# Fitting a minibinder to an acid-rimmed patch on a DUF4268 protein

A surface that mixes hydrocarbon with negative charge poses two problems at once. A binder has to cover the nonpolar side chains closely enough to exclude water, while leaving the neighboring carboxylates either solvated or paired. The site considered here, on a DUF4268 domain-containing protein from Crocinitomicaceae, is such a surface: mostly helical, with phenylalanine, leucine, isoleucine and valine lying among glutamates.

Target sequence: MLSKEEKKNLRIEFWNKLEKQLENITNPHGSKVKWMNYNTSVKHLYFRMEADEEGARLCIDLQFPDDGIRSLYWEQFLEFNNILTEKFKDLIWIESFEHTNGKTVSRISVSKDGCHLWNRDDWDKMHLFLKINFKKLDEFWTEFGEVFVNLK

Starting binder, 70 residues: QSREEILEAILRVAERAVRRLRKEARRTDDEDDARELRRRIPRIPRKFRQFLERKFGFDDEVYRLLRRLQ

Here is the predicted structure of the unmutated complex.
């Protein structure tokens, strides 16, 4: 059984290795991207990577404090459903859930199951999944992100 | 996705945003908050018009769609 400190160190190593793999990947215009802290230019709209004992996920998180504004952005992503499903297989749409911090979140995600953060043999698959999908998400945002920025 | 479908999706985004901001402004009790929401409403058609012109150019299809944002 891994200790709390061992799990912390594995998590740090997992993300550090991914960050190194992403550092030279540019957006479609050849500009640098902060993959580990992605700038959507819309406050409360975040692109997040998750990895745990369940697998790896790339997430679009809508955390707007106002439920009406959060619903607005949710519905705008729904207008792009056909475009999104051409880039991503098996998107999961969760209109609302309560995050552990007590905030209501809307989430659109793509997941890789059957891999495990505490199993180093799974890391190459998890990193590849995250890189491929985040590059696709960055392509989507580079082309259409201004549509969402213009809603501010 | 056809060009027409993409343009229509973008336009619906703008139209829905205006409708939702009007609704939010009406149901907001704090007058300063309601005024801020109402201030955002005319910005939406302007920003979307500018985006459509930059992204897709200026042709008959875009022009027809821009009239709906007036």
């Amino acid at each position: 059984m891994l200790s709390k400190e061992e799990k912390k160190n594995l998590r740090i190593e997992f993300w550090n290795k991914l960050e190194k793999q992403l550092e030279n990947i540019t957006n479609p215009h050849g500009s640098k991207v902060k993959w580990m802290n992605y700038n959507t230019s819309v406050k409360h709209l975040y692109f997040r990577m998750e990895a745990d004992e369940e697998g790896a996920r790339l997430c679009i998180d809508l955390q707007f404090p106002d439920d009406g504004i959060r619903s607005l952005y949710w519905e705008q992503f729904l207008e792009f459903n056909n475009i999104l499903t051409e880039k991503f297989k098996d998107l999961i749409w969760i209109e609302s859930f309560e995050h552990t911090n007590g905030k209501t979140v809307s989430r659109i995600s793509v997941s890789k199951d059957g891999c495990h953060l505490w199993n180093r043999d799974d890391w190459d698959k998890m990193h590849l999944f995250l890189k491929i999908n985040f590059k696709k998400l960055d392509e989507f945002w580079t082309e259409f992100g201004e549509v969402f920025v213009n809603l501010k | 996705q056809s060009r027409e479908e993409i343009l229509e999706a973008i336009l619906r985004v703008a139209e829905r945003a205006v409708r939702r901001l009007r609704k939010e402004a009406r149901r907001t009790d704090d007058e300063d908050d309601a005024r801020e929401l109402r201030r955002r409403i005319p910005r939406i058609p302007r920003k979307f018009r500018q985006f459509l012109e930059r992204k897709f150019g200026f042709d008959d299809e875009v022009y027809r769609l821009l009239r709906r944002l007036q």

Nothing here was measured: the structures are computed, and every statement about binding is inferred from them.

The binder meets the target with two helices and its N-terminal residue. Helix 1 runs along the target's Leu72, Glu75, Glu79 and Phe80, while helix 2 faces the target's C-terminal stretch, from Glu143 to Lys152. Each mutant carries one swap in the binder and is compared with the running best, which at first is the starting design.

## K55L

K55L is predicted to weaken binding. Lys55, on binder helix 2, lies against the target's Glu143, and with leucine there the model cannot place the binder reliably. A flexible, positively charged side chain plausibly suits this acidic neighbor better than a branched hydrocarbon does.

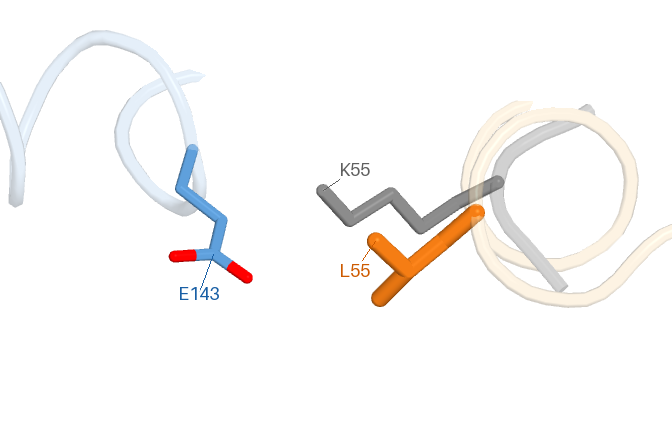
K55L beside the target's Glu143, with the old side chain in gray, the new one in orange and target residues in blue. In every panel, a dashed line is a polar contact in that particular model; only those that persist from model to model count as bonds in the text.

## Q1R

The Q1R mutant is a poorer predicted binder. The binder's N-terminal Gln1 touches the target's Asn82 and Ile83 and hydrogen-bonds to Glu86 through both side chain and backbone. Arginine keeps these neighbors but trades the hydrogen bonds for a salt bridge. Farther along, binder Arg20 loses its salt bridge to target Glu75, one of several shifts that may offset the new ion pair.

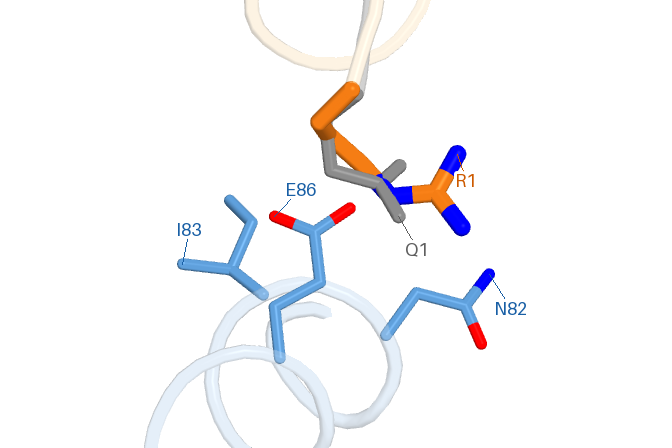
Q1R with target residues Asn82, Ile83 and Glu86.

## I10Y

I10Y scores far below the running best. Ile10, on binder helix 1, rests against the target's nonpolar Phe80 and Val147. Tyrosine leaves the model without a dependable complex, probably because its ring is too large for this space.

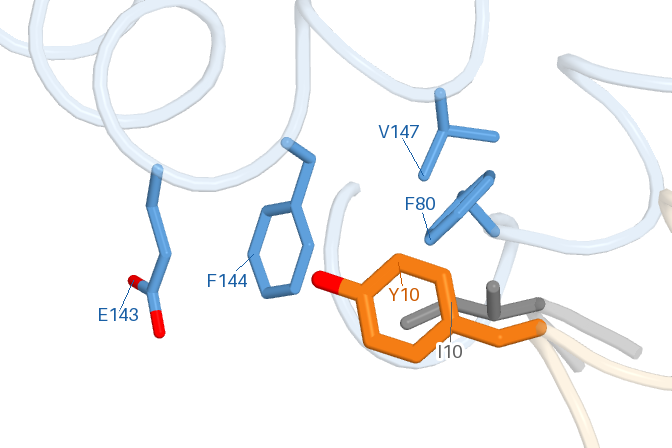
I10Y among the target's Phe80, Glu143, Phe144 and Val147.

## R16K

With R16K, predicted binding is about unchanged. Arg16 on binder helix 1 touches the target's Glu75 and forms a salt bridge with Glu79. Lysine gives up the Glu75 contact but keeps the bridge, suggesting that the charge matters more than the group carrying it. The running best retains arginine.

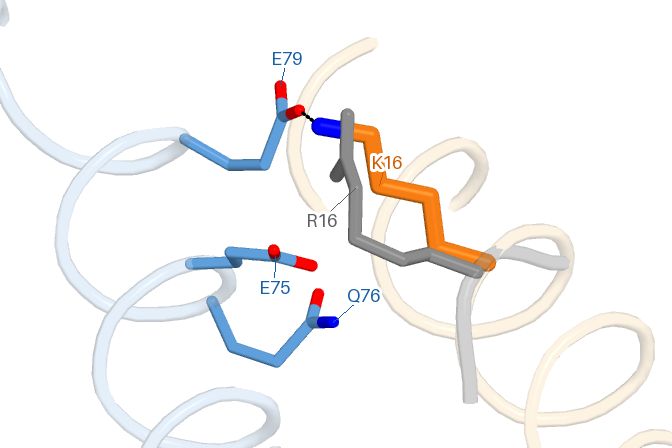
R16K near the target's Glu75, Gln76 and Glu79.

## R40D

By the model, R40D is less likely to bind. Arg40 reaches from binder helix 2 to the end of the target chain, hydrogen-bonding to the backbone of Leu151 and touching Lys152. The aspartate mutant has no well-defined binding position. A short carboxylate cannot donate that hydrogen bond, which may account for the decline.

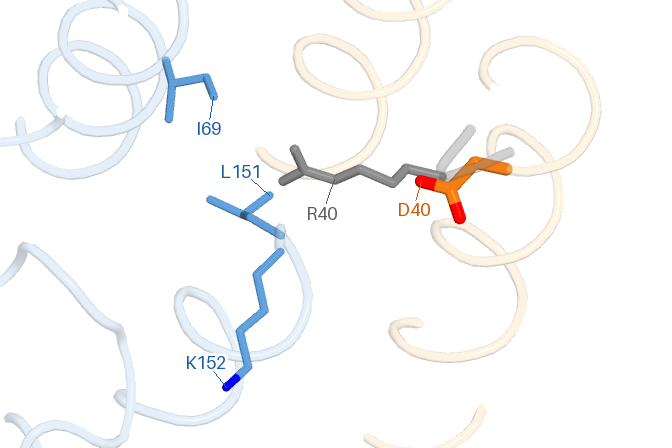
R40D with the target's Ile69, Leu151 and Lys152.

## A17E

A17E is predicted to impair binding severely. Ala17 on binder helix 1 only grazes the target's Leu72, Gln76 and Leu151, yet with glutamate the modelled complex becomes uncertain. The likely cause is a larger, charged group forced between leucines. A residue with little contact can still have little room to grow.

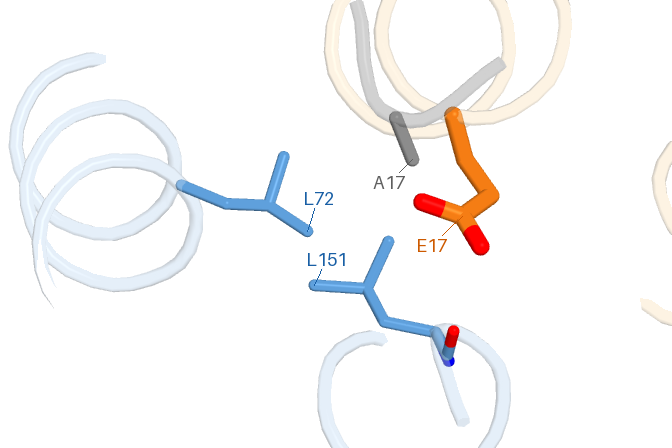
A17E next to the target's Leu72 and Leu151.

## E24Q

E24Q scores level with the running best. Glu24, late in binder helix 1, touches the target's Gly68, whereas neutral glutamine forms a hydrogen bond with the target's Asp66. The new bond brings no evident gain, perhaps because water serves as an equally good partner at this edge of the site. Glu24 stays.

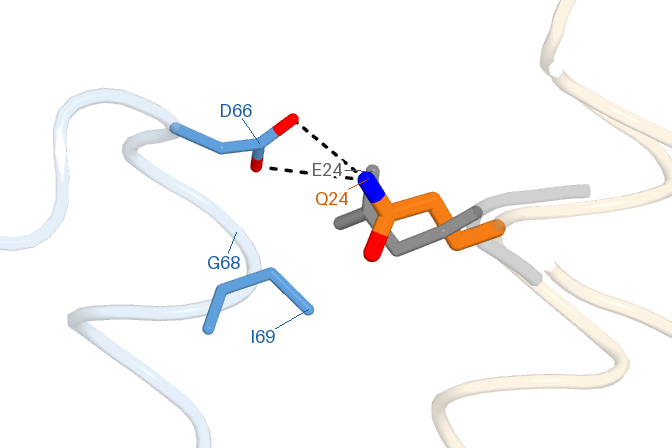
E24Q near the target's Asp66, Gly68 and Ile69.

## I10F

I10F gives a much poorer predicted binder. The binder's isoleucine contacts with target Phe80 and Val147 give way to a complex the model cannot settle on. Phenylalanine lacks tyrosine's hydroxyl and fares badly too, so the trouble appears to be the bulk and shape of the ring.

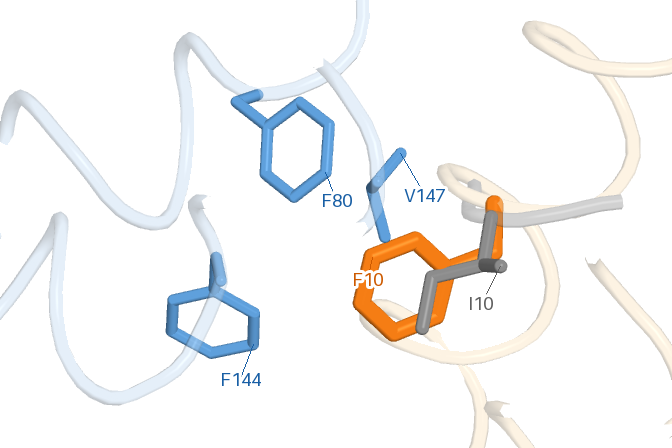
I10F with the target's Phe80, Phe144 and Val147.

## Q1V

Q1V makes little difference to predicted binding. Valine at the binder's N-terminus still touches the target's Asn82 and Ile83 and keeps the backbone hydrogen bond to Glu86, so glutamine's side-chain bond seems dispensable. Elsewhere, binder Ile6 gains contact with Ile83, while binder Arg40 lets go of the target's Leu151 and Lys152. The swap is not adopted here.

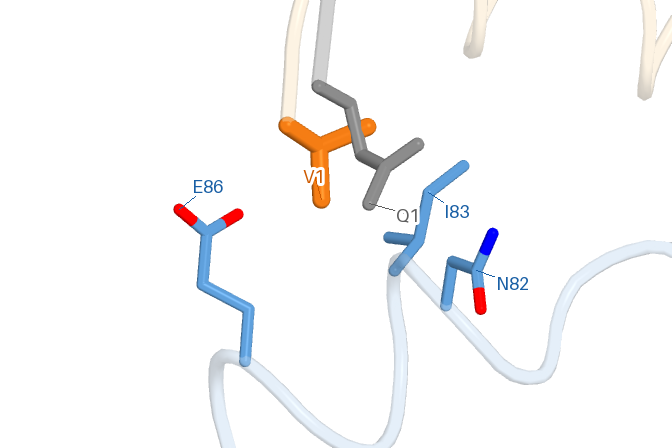
Q1V against the target's Asn82, Ile83 and Glu86.

## F51Y

The F51Y mutant is far less likely to bind, by the model. Phe51 on binder helix 2 lies against the target's Glu146 and Val147, and with tyrosine no trustworthy arrangement emerges. The only addition is a hydroxyl, which may crowd the target or be shut away from water without a partner.

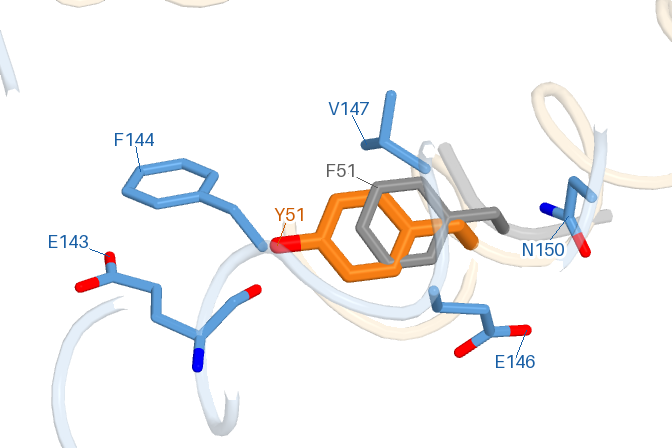
F51Y, overlaid on the earlier design's pose, with the target's Glu143, Phe144, Glu146, Val147 and Asn150.

## Q1G

Q1G scores below the running best. Glycine only brushes the target's Glu86, giving up glutamine's hydrogen bonds and its contacts with Asn82 and Ile83. Binder helix 1 gains some contacts and binder Arg40 loses its own. Since valine is tolerated, the cost plausibly comes from having no side chain to steady the terminus.

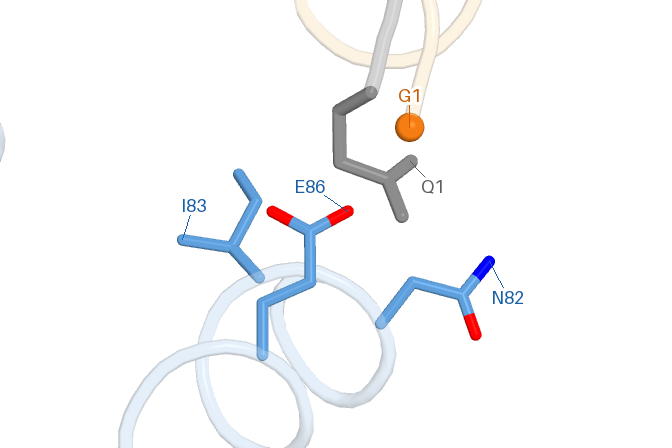
Q1G beside the target's Asn82, Ile83 and Glu86.

## Q1Y

Q1Y is predicted to weaken binding sharply. Where the binder's glutamine sits against target Asn82, Ile83 and Glu86, tyrosine yields no reliable placement. A broad, rigid ring may fit this spot poorly, although the contacts cannot show why a terminal residue has so large an effect.

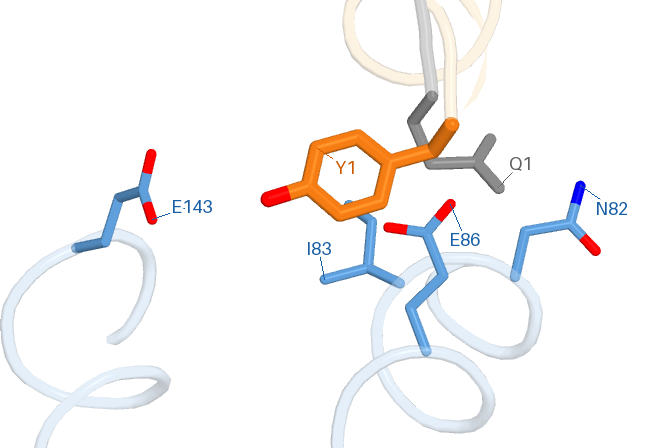
Q1Y with the target's Asn82, Ile83, Glu86 and Glu143.

## R20P

R20P is a far poorer predicted binder. The binder's Arg20 hydrogen-bonds to the target's Ser71, lies along Leu72 and pairs with Glu75. With proline, the model loses any clear binding position. Proline removes the charged side chain and also lacks the backbone NH that helix 1 needs, so either loss could be responsible.

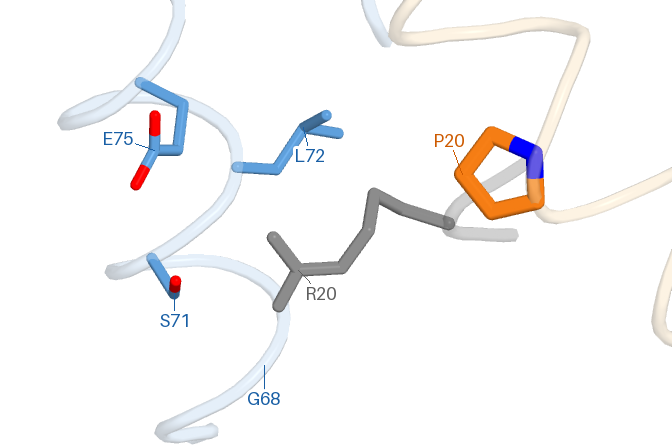
R20P facing the target's Gly68, Ser71, Leu72 and Glu75.

## K55H

K55H falls far below the running best in predicted binding. The contact between binder Lys55 and target Glu143 gives way to an uncertain complex. Histidine is shorter, stiffer and mostly neutral at physiological pH. Together with leucine, it suggests that this position needs reach and positive charge.

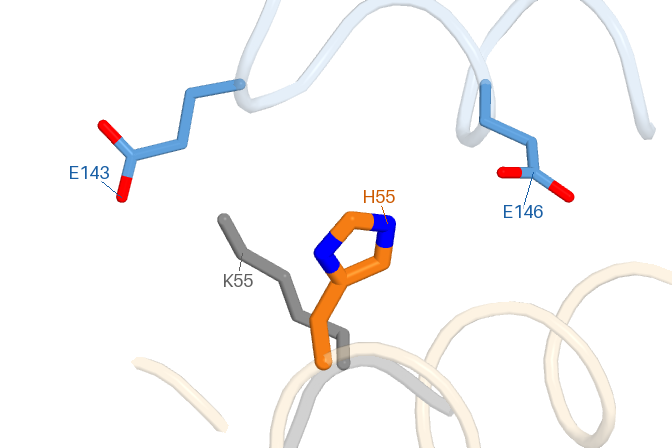
K55H, overlaid on the earlier design's pose, near the target's Glu143 and Glu146.

## Q1H

Q1H is predicted to impair binding. The model gives no firm placement for the histidine mutant, so nothing can be said to replace the hydrogen bonds from binder Gln1 to target Glu86. As with tyrosine, a ring seems ill suited to the terminus, though the penalty is smaller.

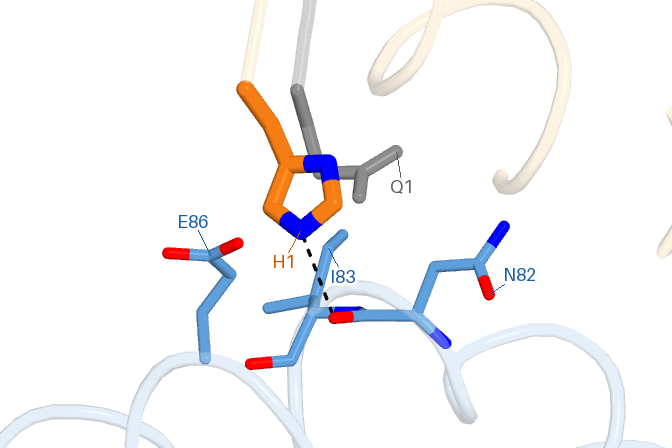
Q1H with the target's Asn82, Ile83 and Glu86.

## R40V

The R40V mutant scores below the running best. Valine makes no lasting contact with the target, where the binder's arginine reaches Leu151 and Lys152. New helix 1 contacts, including binder Ile6 with target Ile83, do not compensate. Both valine and aspartate are short and lack a side-chain hydrogen-bond donor, which suggests that arginine's length and chemistry are useful here.

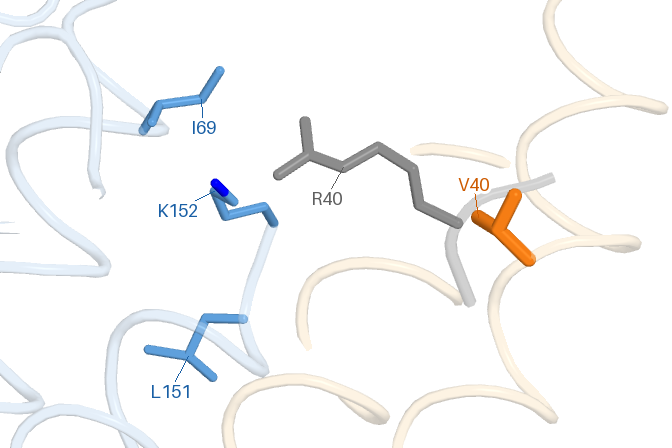
R40V near the target's Ile69, Leu151 and Lys152.

## V13A

V13A is predicted to strengthen binding greatly, and it becomes the running best. Val13, in the middle of binder helix 1, is surrounded by the target's Gln76, Glu79, Phe80, Val147 and Leu151. Alanine keeps only the Glu79 contact. Binder Gln1 also loses its contact with Asn82 and its backbone bond to Glu86, and binder Arg12 lies less closely against Glu79.

These losses do not explain the gain. One possibility is that valine is slightly too large and alanine lets the helix seat with less strain. Alanine also favors helical structure more than beta-branched valine does.

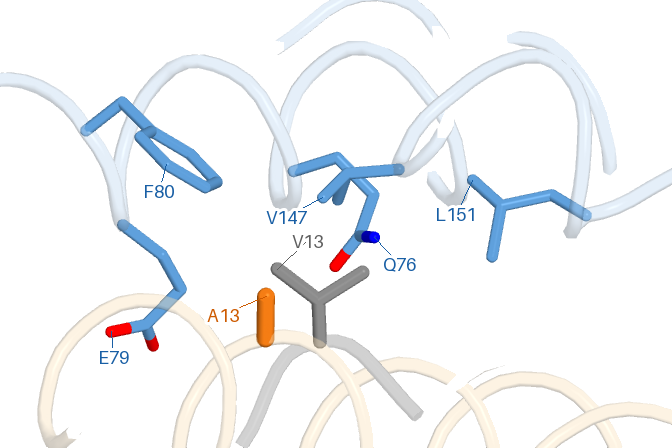
V13A among the target's Gln76, Glu79, Phe80, Val147 and Leu151.

## Q1V

Added to the Ala13 design, Q1V is predicted to improve binding and is carried forward as the running best. In this background the binder's glutamine touches target Ile83 and Glu86 without hydrogen bonding. Valine keeps both contacts and restores the backbone bond to Glu86. Binder Ile6 gains contact with Ile83 and binder Lys55 with Glu143, although binder Ile10 loses Val147 and binder Glu24 comes close to the like-charged Asp66.

The same swap was neutral alongside Val13, perhaps because glutamine still made the backbone bond there. A swap's value can depend on the rest of the design.

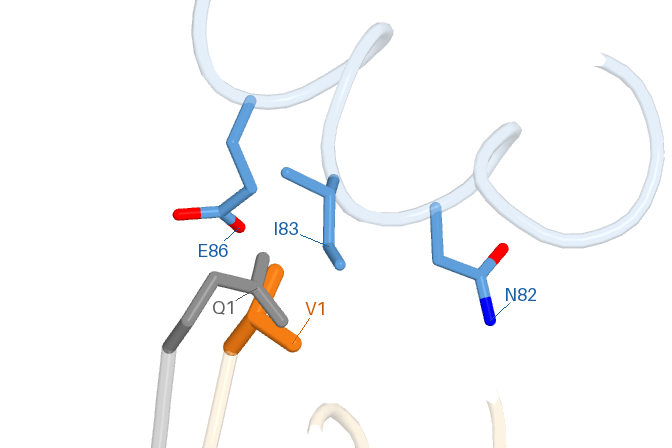
Q1V in the Ala13 design, with the target's Asn82, Ile83 and Glu86.

## R39N

R39N leaves predicted binding essentially where it was. Neither arginine nor asparagine at this position on binder helix 2 holds a persistent contact with the target, which probably explains the indifference. Nearby binder Leu37 loses its contact with target Ile69 at no evident cost. The running best keeps Arg39.

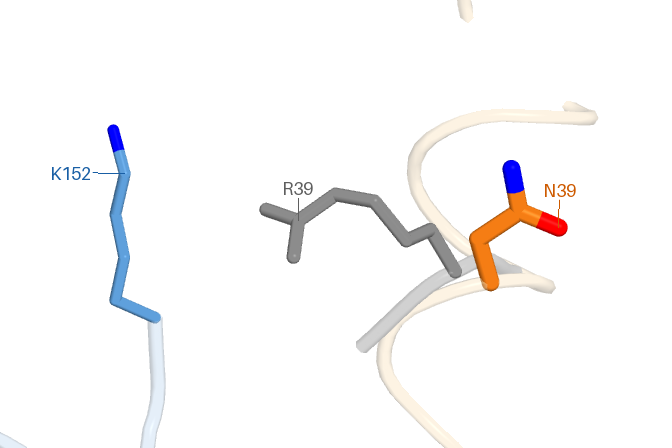
R39N with the target's Lys152.

## The resulting design

The best design overall is Q1V/V13A. It is a far better predicted binder than the start, and its interface is modelled with confidence.

Final sequence: VSREEILEAILRAAERAVRRLRKEARRTDDEDDARELRRRIPRIPRKFRQFLERKFGFDDEVYRLLRRLQ

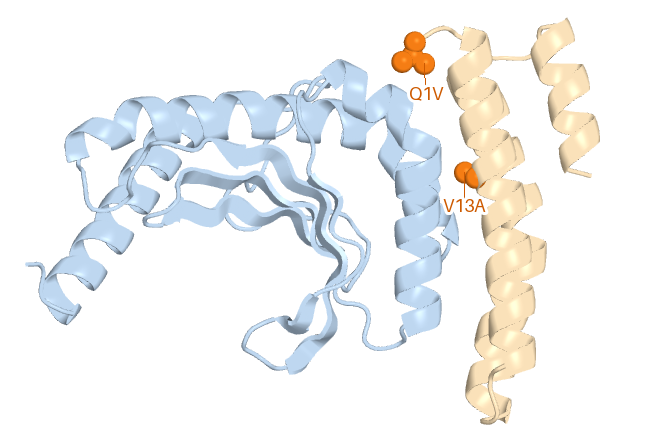
The whole final complex, with the target in pale blue, the binder in pale orange and the side chains changed by Q1V/V13A as orange spheres.

## What this target wants from a binder

The predictions favor a closely fitted nonpolar center. On binder helix 1, Ile6 meets the target's Ile83 and Phe144, and Ile10 meets Phe80. On helix 2, Ile44, Phe48 and Phe51 together cover the target's Phe144, Val147 and Leu151. Of these, only positions 10 and 51 were varied, and the results argue against an aromatic ring at 10 or an added hydroxyl at 51. Positions 13 and 17 appear to need small side chains: alanine is strongly preferred to valine at 13 and to glutamate at 17.

Around that center, the predictions favor long, positively charged side chains. Binder Arg12 and Arg16 pair with the target's Glu79, Arg20 with Glu75, Arg54 with Glu146 and Lys55 with Glu143, while Arg40 and Arg43 hydrogen-bond to the backbone at the target's C-terminus. Lysine can stand in at 16. Leucine or histidine at 55, aspartate or valine at 40, and proline at 20 are all disfavored.

At the binder's N-terminus, the model prefers compact valine, which touches the target's Ile83 while its backbone bonds to Glu86. Glycine, histidine, tyrosine and arginine are best avoided there, even though arginine offers a salt bridge. Positions 24 and 39 tolerate the neutral amides tried. Across this site, the predictions reward side chains that fit the available space, even when that means touching less of the target.